Arginine, lysine and asparagine pose a double problem for a binder: their polar tips need partners to make up for displaced water, while their carbon stems need cover. The site considered here, on osmotically inducible protein C, presented such side chains on a loop and neighboring strands, beside a helix bearing a tyrosine. All structures and binding outcomes below were computed, not measured.

The target sequence was: METFMGKDLEEGPTLKTLRATSFRHRAYSSKIAIRDFSFLIDEPEKLGGENNAPTPMEYVIGALNGCFAVTIELLSEQYGGELQSLEILSEGTIDHRGLFGTAKVSPHFQWVKVGITISIKINRISRKQFEQLSTERCPVYNLIKDSGARTDVTWSWNVK

The starting minibinder, with three helices and 79 residues, was: MSSSSGKKLTPEERAAVEALKEENYDKKDEAADAASAVLKEEYGLDDLIGLSEEIIEKILGPEHYKAEKAIDDLDDLLN

The predicted pose of the binder on its target:
Amino acid sequence: METFMGKDLEEGPTLKTLRATSFRHRAYSSKIAIRDFSFLIDEPEKLGGENNAPTPMEYVIGALNGCFAVTIELLSEQYGGELQSLEILSEGTIDHRGLFGTAKVSPHFQWVKVGITISIKINRISRKQFEQLSTERCPVYNLIKDSGARTDVTWSWNVK
Amino acid sequence: MSSSSGKKLTPEERAAVEALKEENYDKKDEAADAASAVLKEEYGLDDLIGLSEEIIEKILGPEHYKAEKAIDDLDDLLN
């Protein structure tokens, strides 16, 4: 079984459509369905929810971690690496005044910090090039960066 | 409390081992970057993707693999 991505790069655009359906669960809470998976979104009580699930923006930060992890797995495979461990710690800062419309500030993240701790045995690429390609190819990171959020990605290599 | 059992590194010894490990990672990084530059300049290849392990081994050279072995040995000291 050959990889799908390697054979389609020369045929022009290859587009995939991703879908989600959601239903109101309770005030500030939604149930999301994506294929055969589902999850709950909520808000803290302070914002009118019941604090029974992460907020929408918290899921974006979680998805950022997952997206970096997938990107790093792909790069490791492409360069013949042996990924031994991966831990990603991210935080995003928002200004609630943008969400509530009480000031003229952007409602998206003001800044996002990503800390990546990686242990990998890899010979075909330097650590600096691996970092550069990881940030260039991570879709969620680039969504955040291109929105105008300030971003800061730090790496800890082969610690222990 | 007693920490005498085994061959545990002192904090100073651990820092020295980590520094030596970092020096050897620097050597690996330099070899990979140099190999990529040669491949691009002499053969028009953008990086080391797609080459056999035998070719990669020759292009990276013996100093790269000495550094790799040194890292493995230093990792054994760190457990």

Every replacement was made in the binder, and each variant was compared with the baseline, the best design up to that point.

I49H/S52Q altered the binder loop after helix 1, where I49 rested on target Y79 and S52 grazed target R124. Relative to the baseline, the pair greatly weakened the predicted association. No reliable bound structure emerged, and neither replacement could be blamed separately.

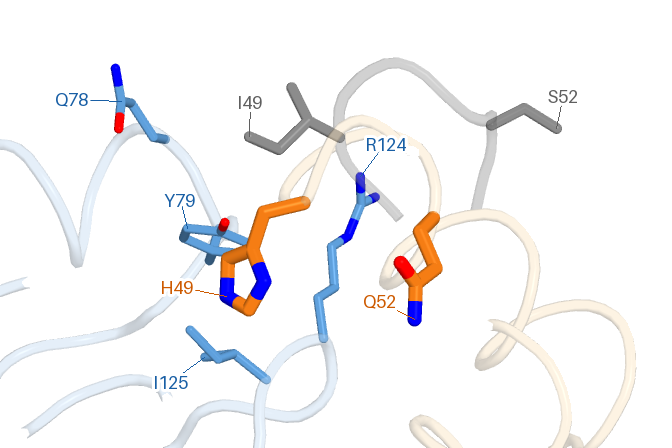
I49H/S52Q is laid onto the earlier pose near target Y79 and R124, with old side chains gray, new ones orange and target residues blue. In every panel, a dashed line is a polar contact in that particular model; the discussion ignores those that don't recur across predictions.

A32M lengthened a helix 1 alanine that touched target I125. If tested, it would be expected to come out ahead of the baseline. Methionine reached across target N123, R124 and I125, although binder L60 and H64 lost their packing against N123. Its flexible, nonpolar chain probably covered more of the target loop than a methyl group could. A32M was carried forward.

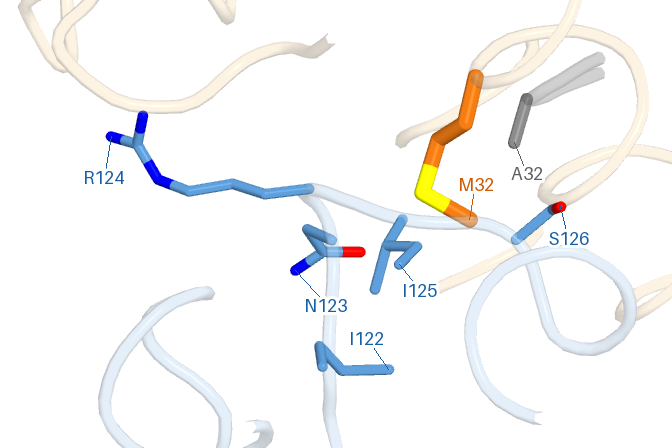
A32M is shown with target residues I122 through S126.

N79F replaced the binder's C-terminal asparagine, which only brushed target K160. The predicted outcome was a loss of binding. Phenylalanine made no closer contact, so it may have added hydrophobic surface with little to bury it against.

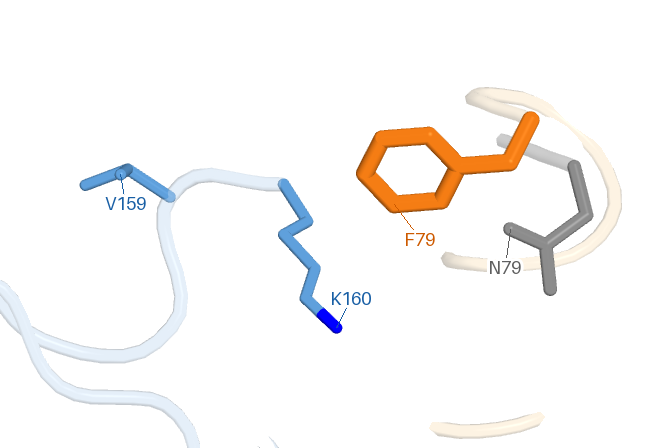
N79F is shown with target V159 and K160.

S36D put a charge on helix 1, at a serine without persistent target contact. Compared with the baseline, it produced much looser predicted binding. The complex could not be modelled with confidence, a result the contacts did not explain.

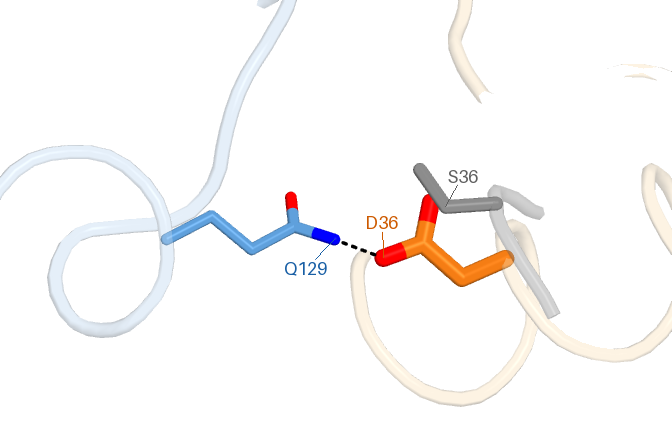
S36D is shown with target Q129.

L48W enlarged a loop leucine that lay against target R124 and hydrogen-bonded to it through the backbone. The calculations indicated that it strongly disfavored complex formation. No dependable pose remained, perhaps because the indole was too large to sit beside the arginine while preserving that backbone bond.

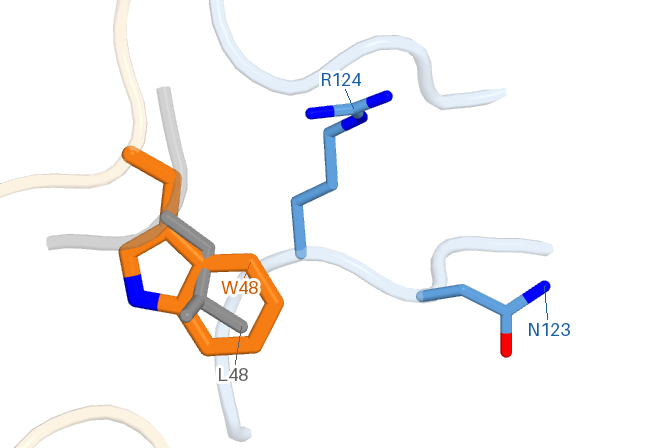
L48W is laid onto the earlier pose beside target N123 and R124.

E68F exchanged a helix 3 glutamate that hydrogen-bonded to target N123. Swapping it in was predicted to leave a far weaker binder, whose position on the target was uncertain. A phenyl ring cannot replace a carboxylate as the acceptor for an amide, which plausibly contributed.

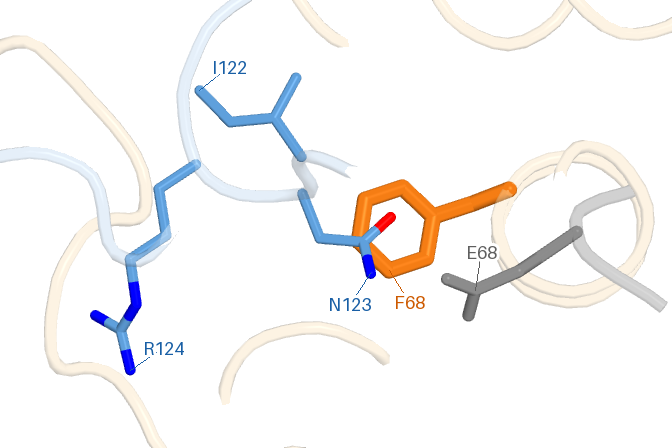
E68F is laid onto the earlier pose beside target I122, N123 and R124.

L60I moved the branch point of a helix 2 side chain that now scarcely reached target N123. Relative to the baseline, it weakened the predicted association and left the pose unresolved. So slight a contact explained little; branching nearer the backbone may have disturbed the binder's own helix or packing.

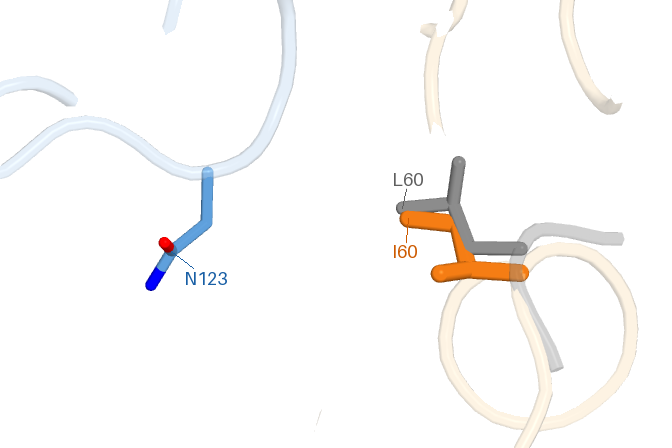
L60I is shown with target N123.

K21F/D29E changed two helix 1 residues. K21 packed against target N158 and hydrogen-bonded to its backbone. D29 lay against target S126 and R127, holding the latter by both a salt bridge and a hydrogen bond to its backbone. In a test, the pair would be expected to fall far behind the baseline. No trustworthy pose was found, and either disturbed polar contact could have been responsible.

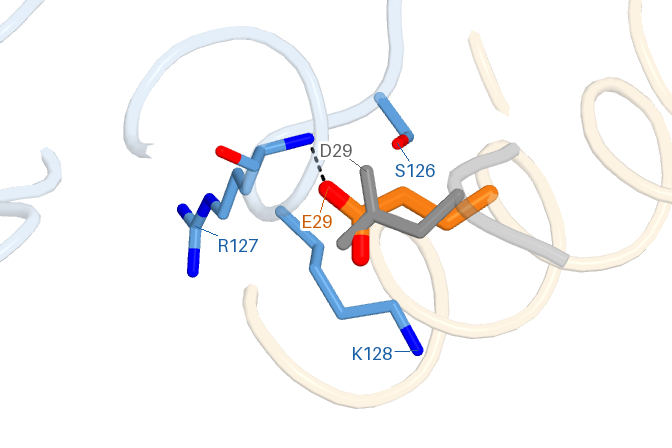
The D29E replacement is shown with target S126, R127 and K128.

I49V/D72V shortened the isoleucine lying on target Q78 and Y79 and removed a helix 3 salt bridge to target K121. The computed outcome was a large loss of binding. With two changes and no credible bound structure, the cause could not be assigned.

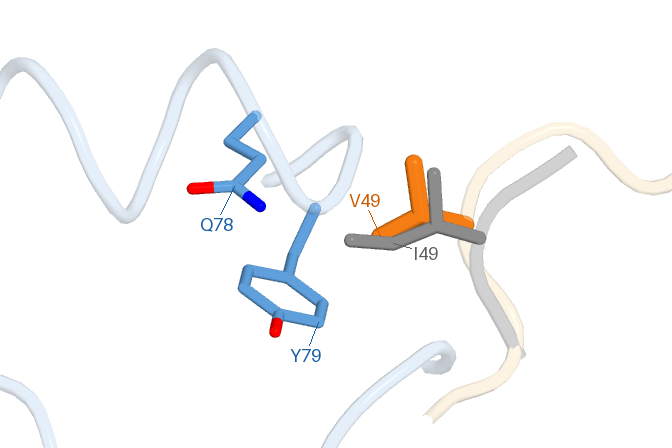
The I49V replacement is shown with target Q78 and Y79.

I49A cut the same isoleucine, still against target Q78 and Y79, back to a methyl group. It produced tighter predicted binding than the baseline. Alanine gave up Q78 but kept Y79, and its backbone formed a hydrogen bond to target R124. The smaller residue may have let the binder loop settle closer to the arginine. I49A joined A32M in the baseline.

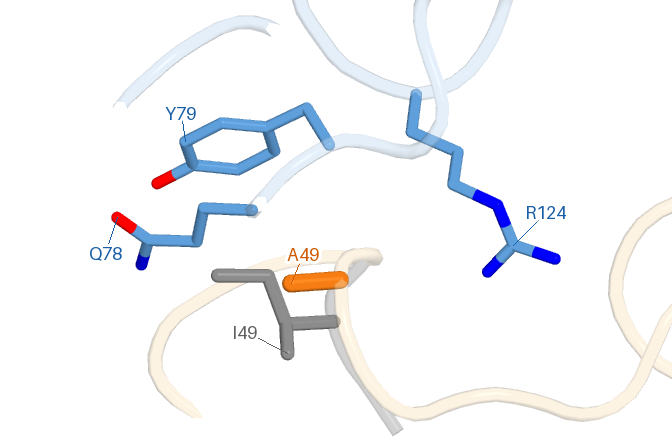
I49A is shown with target Q78, Y79 and R124.

Y25Q removed a helix 1 ring that packed on target R127 and N158 and hydrogen-bonded to the latter. By calculation, it heavily disfavored the complex. Glutamine kept R127 but touched target V159 instead of N158. Binder K21 shifted its hydrogen bond to the V159 backbone, and both K21 and binder I71 packed on that valine. Meanwhile, binder H64 lost its hydrogen bond to target N123, and binder D75 left target K160. The broad ring had apparently helped keep the interface in register.

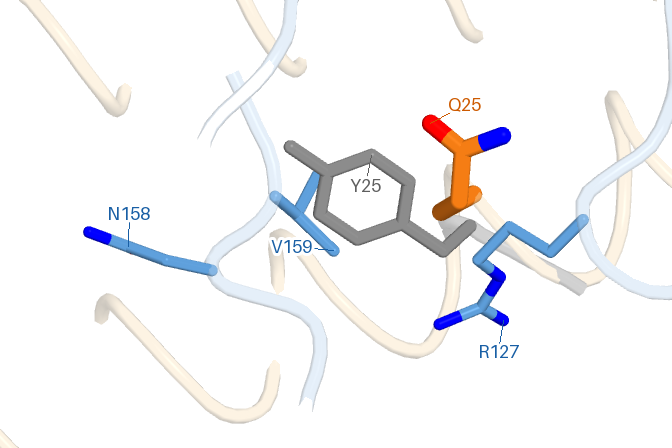
Y25Q is shown with target R127, N158 and V159.

E53F replaced the helix 2 glutamate that formed a salt bridge with target R124. This swap left a much poorer binder in the prediction, with no well-defined pose. Aromatic rings can stack on arginine, but this one evidently offered no substitute for the countercharge.

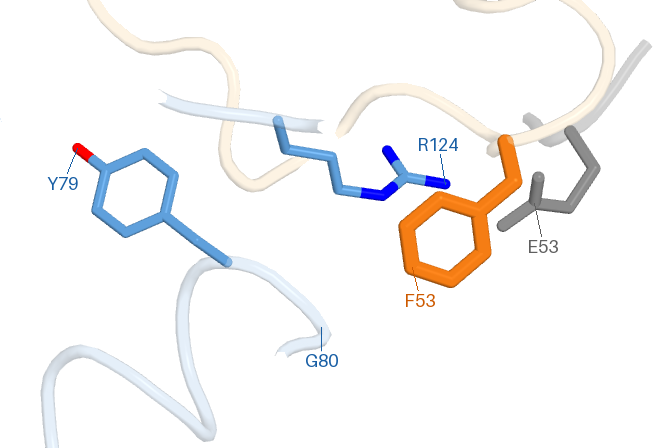
E53F is laid onto the earlier pose near target Y79, G80 and R124.

L48F placed a phenyl ring at the leucine whose side chain and backbone both engaged target R124. Against the baseline, the modelled association was greatly weakened. As with tryptophan, no convincing pose resulted, suggesting that this position suited an aliphatic shape better than a rigid ring.

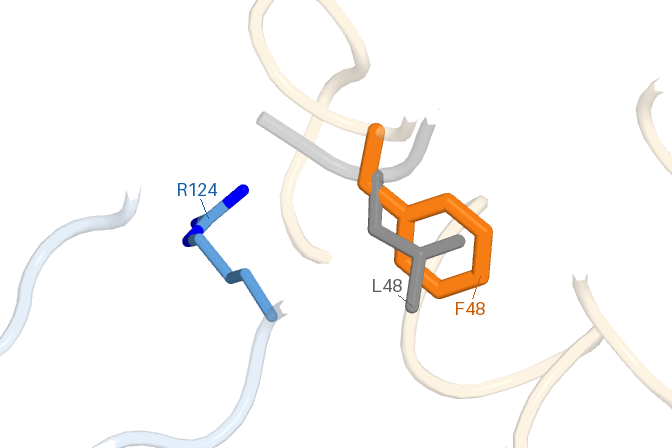
L48F is shown with target R124.

E68Y substituted a phenol for the carboxylate that hydrogen-bonded to target N123. It would be expected to test far behind the baseline. The binder again could not be placed reliably. Since a hydroxyl did not rescue the ring, the glutamate's charge or slimmer shape probably mattered.

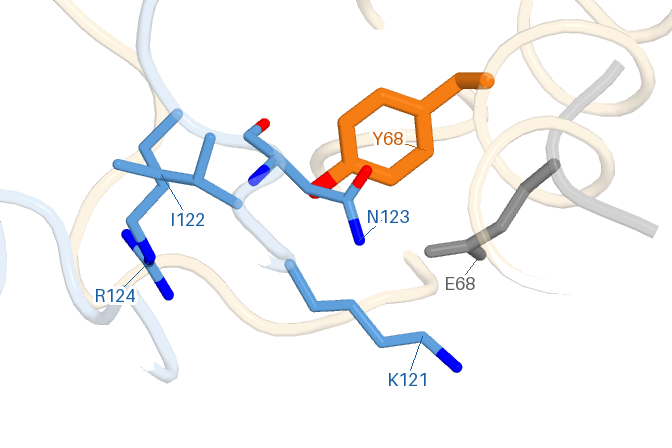
E68Y is laid onto the earlier pose near target residues K121 through R124.

S36D/N79F combined two earlier replacements, at a serine lacking steady target contact and an asparagine at the fringe of target K160. The predicted result was a loss of binding. D36 still found no lasting partner, while F79 now packed on K160. The setback was smaller than for S36D alone, but the baseline had also changed, so phenylalanine could not be credited.

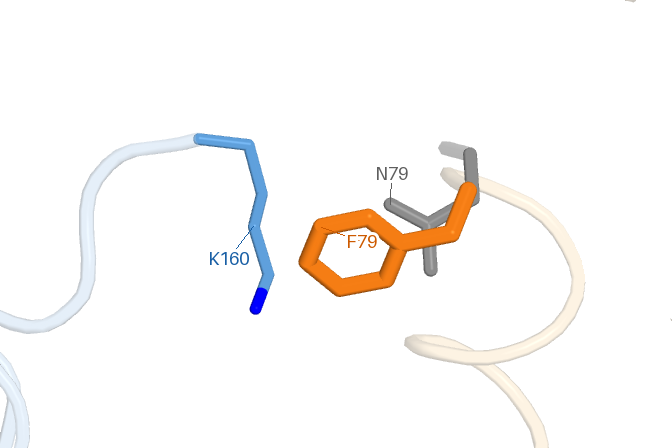
The N79F replacement is shown with target K160.

L78W enlarged a helix 3 leucine that packed on target K160. It produced predicted binding about equivalent to the baseline's and was not retained. Tryptophan touched the same lysine and nothing new, suggesting that this edge had room for bulk but little use for it.

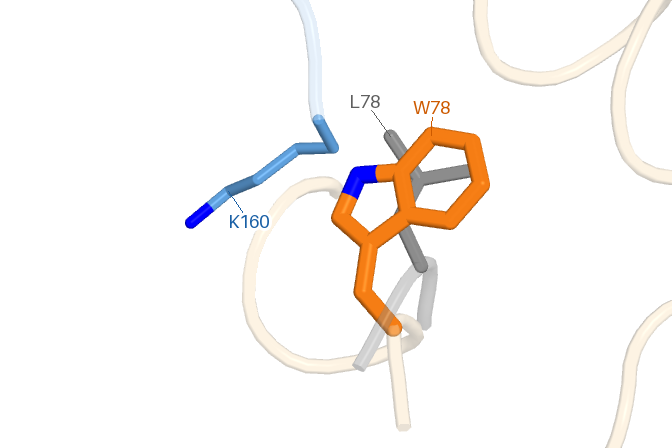
L78W is shown with target K160.

D29E, now alone, added one methylene to the aspartate that touched target S126 and held both the backbone and side chain of target R127. The calculations indicated that it strongly disfavored complex formation, and they gave no secure pose. Because the charge was unchanged, reach was the likely problem. This replacement could have accounted for the K21F/D29E result, leaving the effect of K21F unknown.

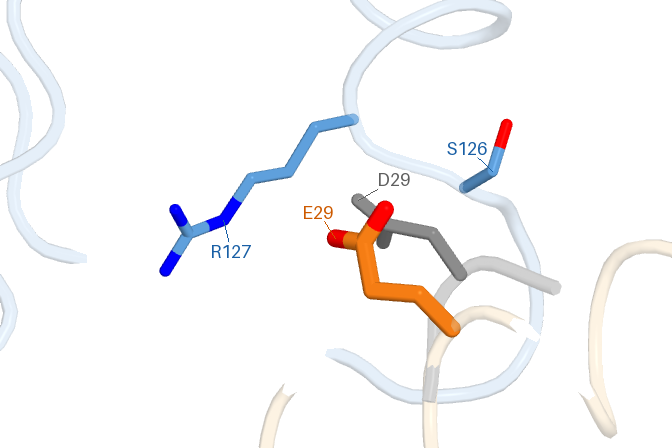
D29E is shown with target S126 and R127.

D72Y/D75Q neutralized two helix 3 aspartates, the first salt-bridged to target K121 and the second lying against target K160. Swapping in both gave a far stronger predicted binder. The salt bridge disappeared, but Y72 packed on target V159 and K160, and Q75 on target N158 and V159. On helix 1, K21 moved its hydrogen bond from the backbone of target N158 to the side chain, and K28 gained one to the backbone of target I122. Y25 traded packing on N158 for target W157, now hydrogen-bonding to the N158 backbone. Better coverage of the target's C-terminal end probably outweighed the lost ion pair, though neither replacement was examined alone. Both were kept.

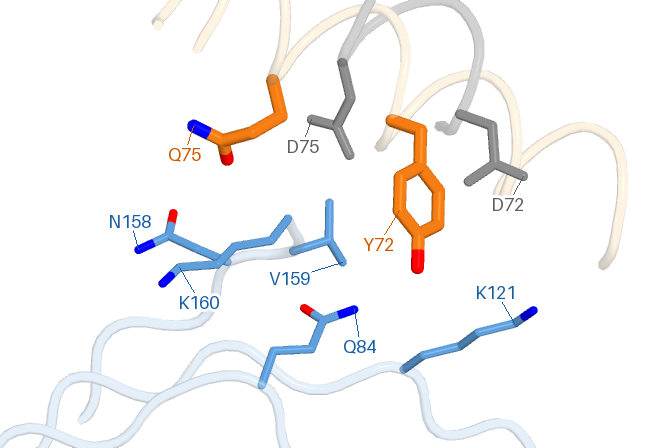
D72Y/D75Q is shown with target Q84, K121, N158, V159 and K160.

The best design overall, A32M/I49A/D72Y/D75Q, had a confidently modelled interface and was predicted to bind far better than the starting design. Its sequence was: MSSSSGKKLTPEERAAVEALKEENYDKKDEAMDAASAVLKEEYGLDDLAGLSEEIIEKILGPEHYKAEKAIYDLQDLLN

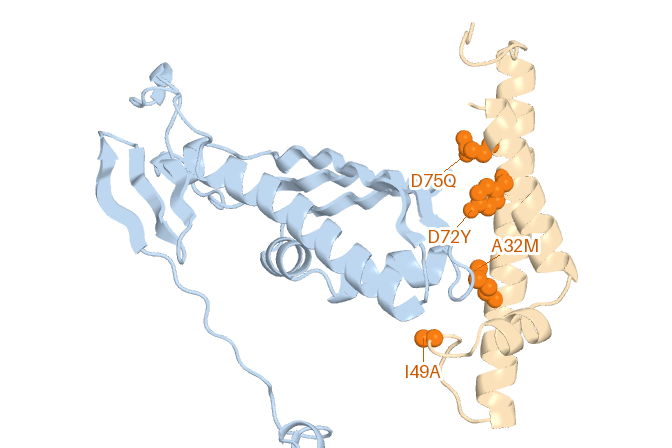
The final complex is shown with the target pale blue, the binder pale orange and the side chains that differ from the start as orange spheres.

The predictions favored well-fitted polar partners for the target's N123–R127 segment. Target R127 was served by a short carboxylate at binder D29 and a ring at Y25, with E22 and D26 supplying further salt bridges that were never varied. Target R124 called for the charge of binder E53, the aliphatic cover of L48 and hydrogen bonds from the loop backbone. Target N123 was held by binder E68, together with K28 and H64.

Around these anchors, the models preferred a flexible methionine at binder position 32, a small alanine at 49 beside target Y79, and tyrosine with glutamine at 72 and 75 over target N158 through K160. They argued against aromatic rings at binder positions 48, 53, 68 and 79, a longer acid at 29, glutamine at 25, aspartate at 36 and isoleucine at 60. Added bulk was favored where it reached more target surface while leaving the polar anchors in place.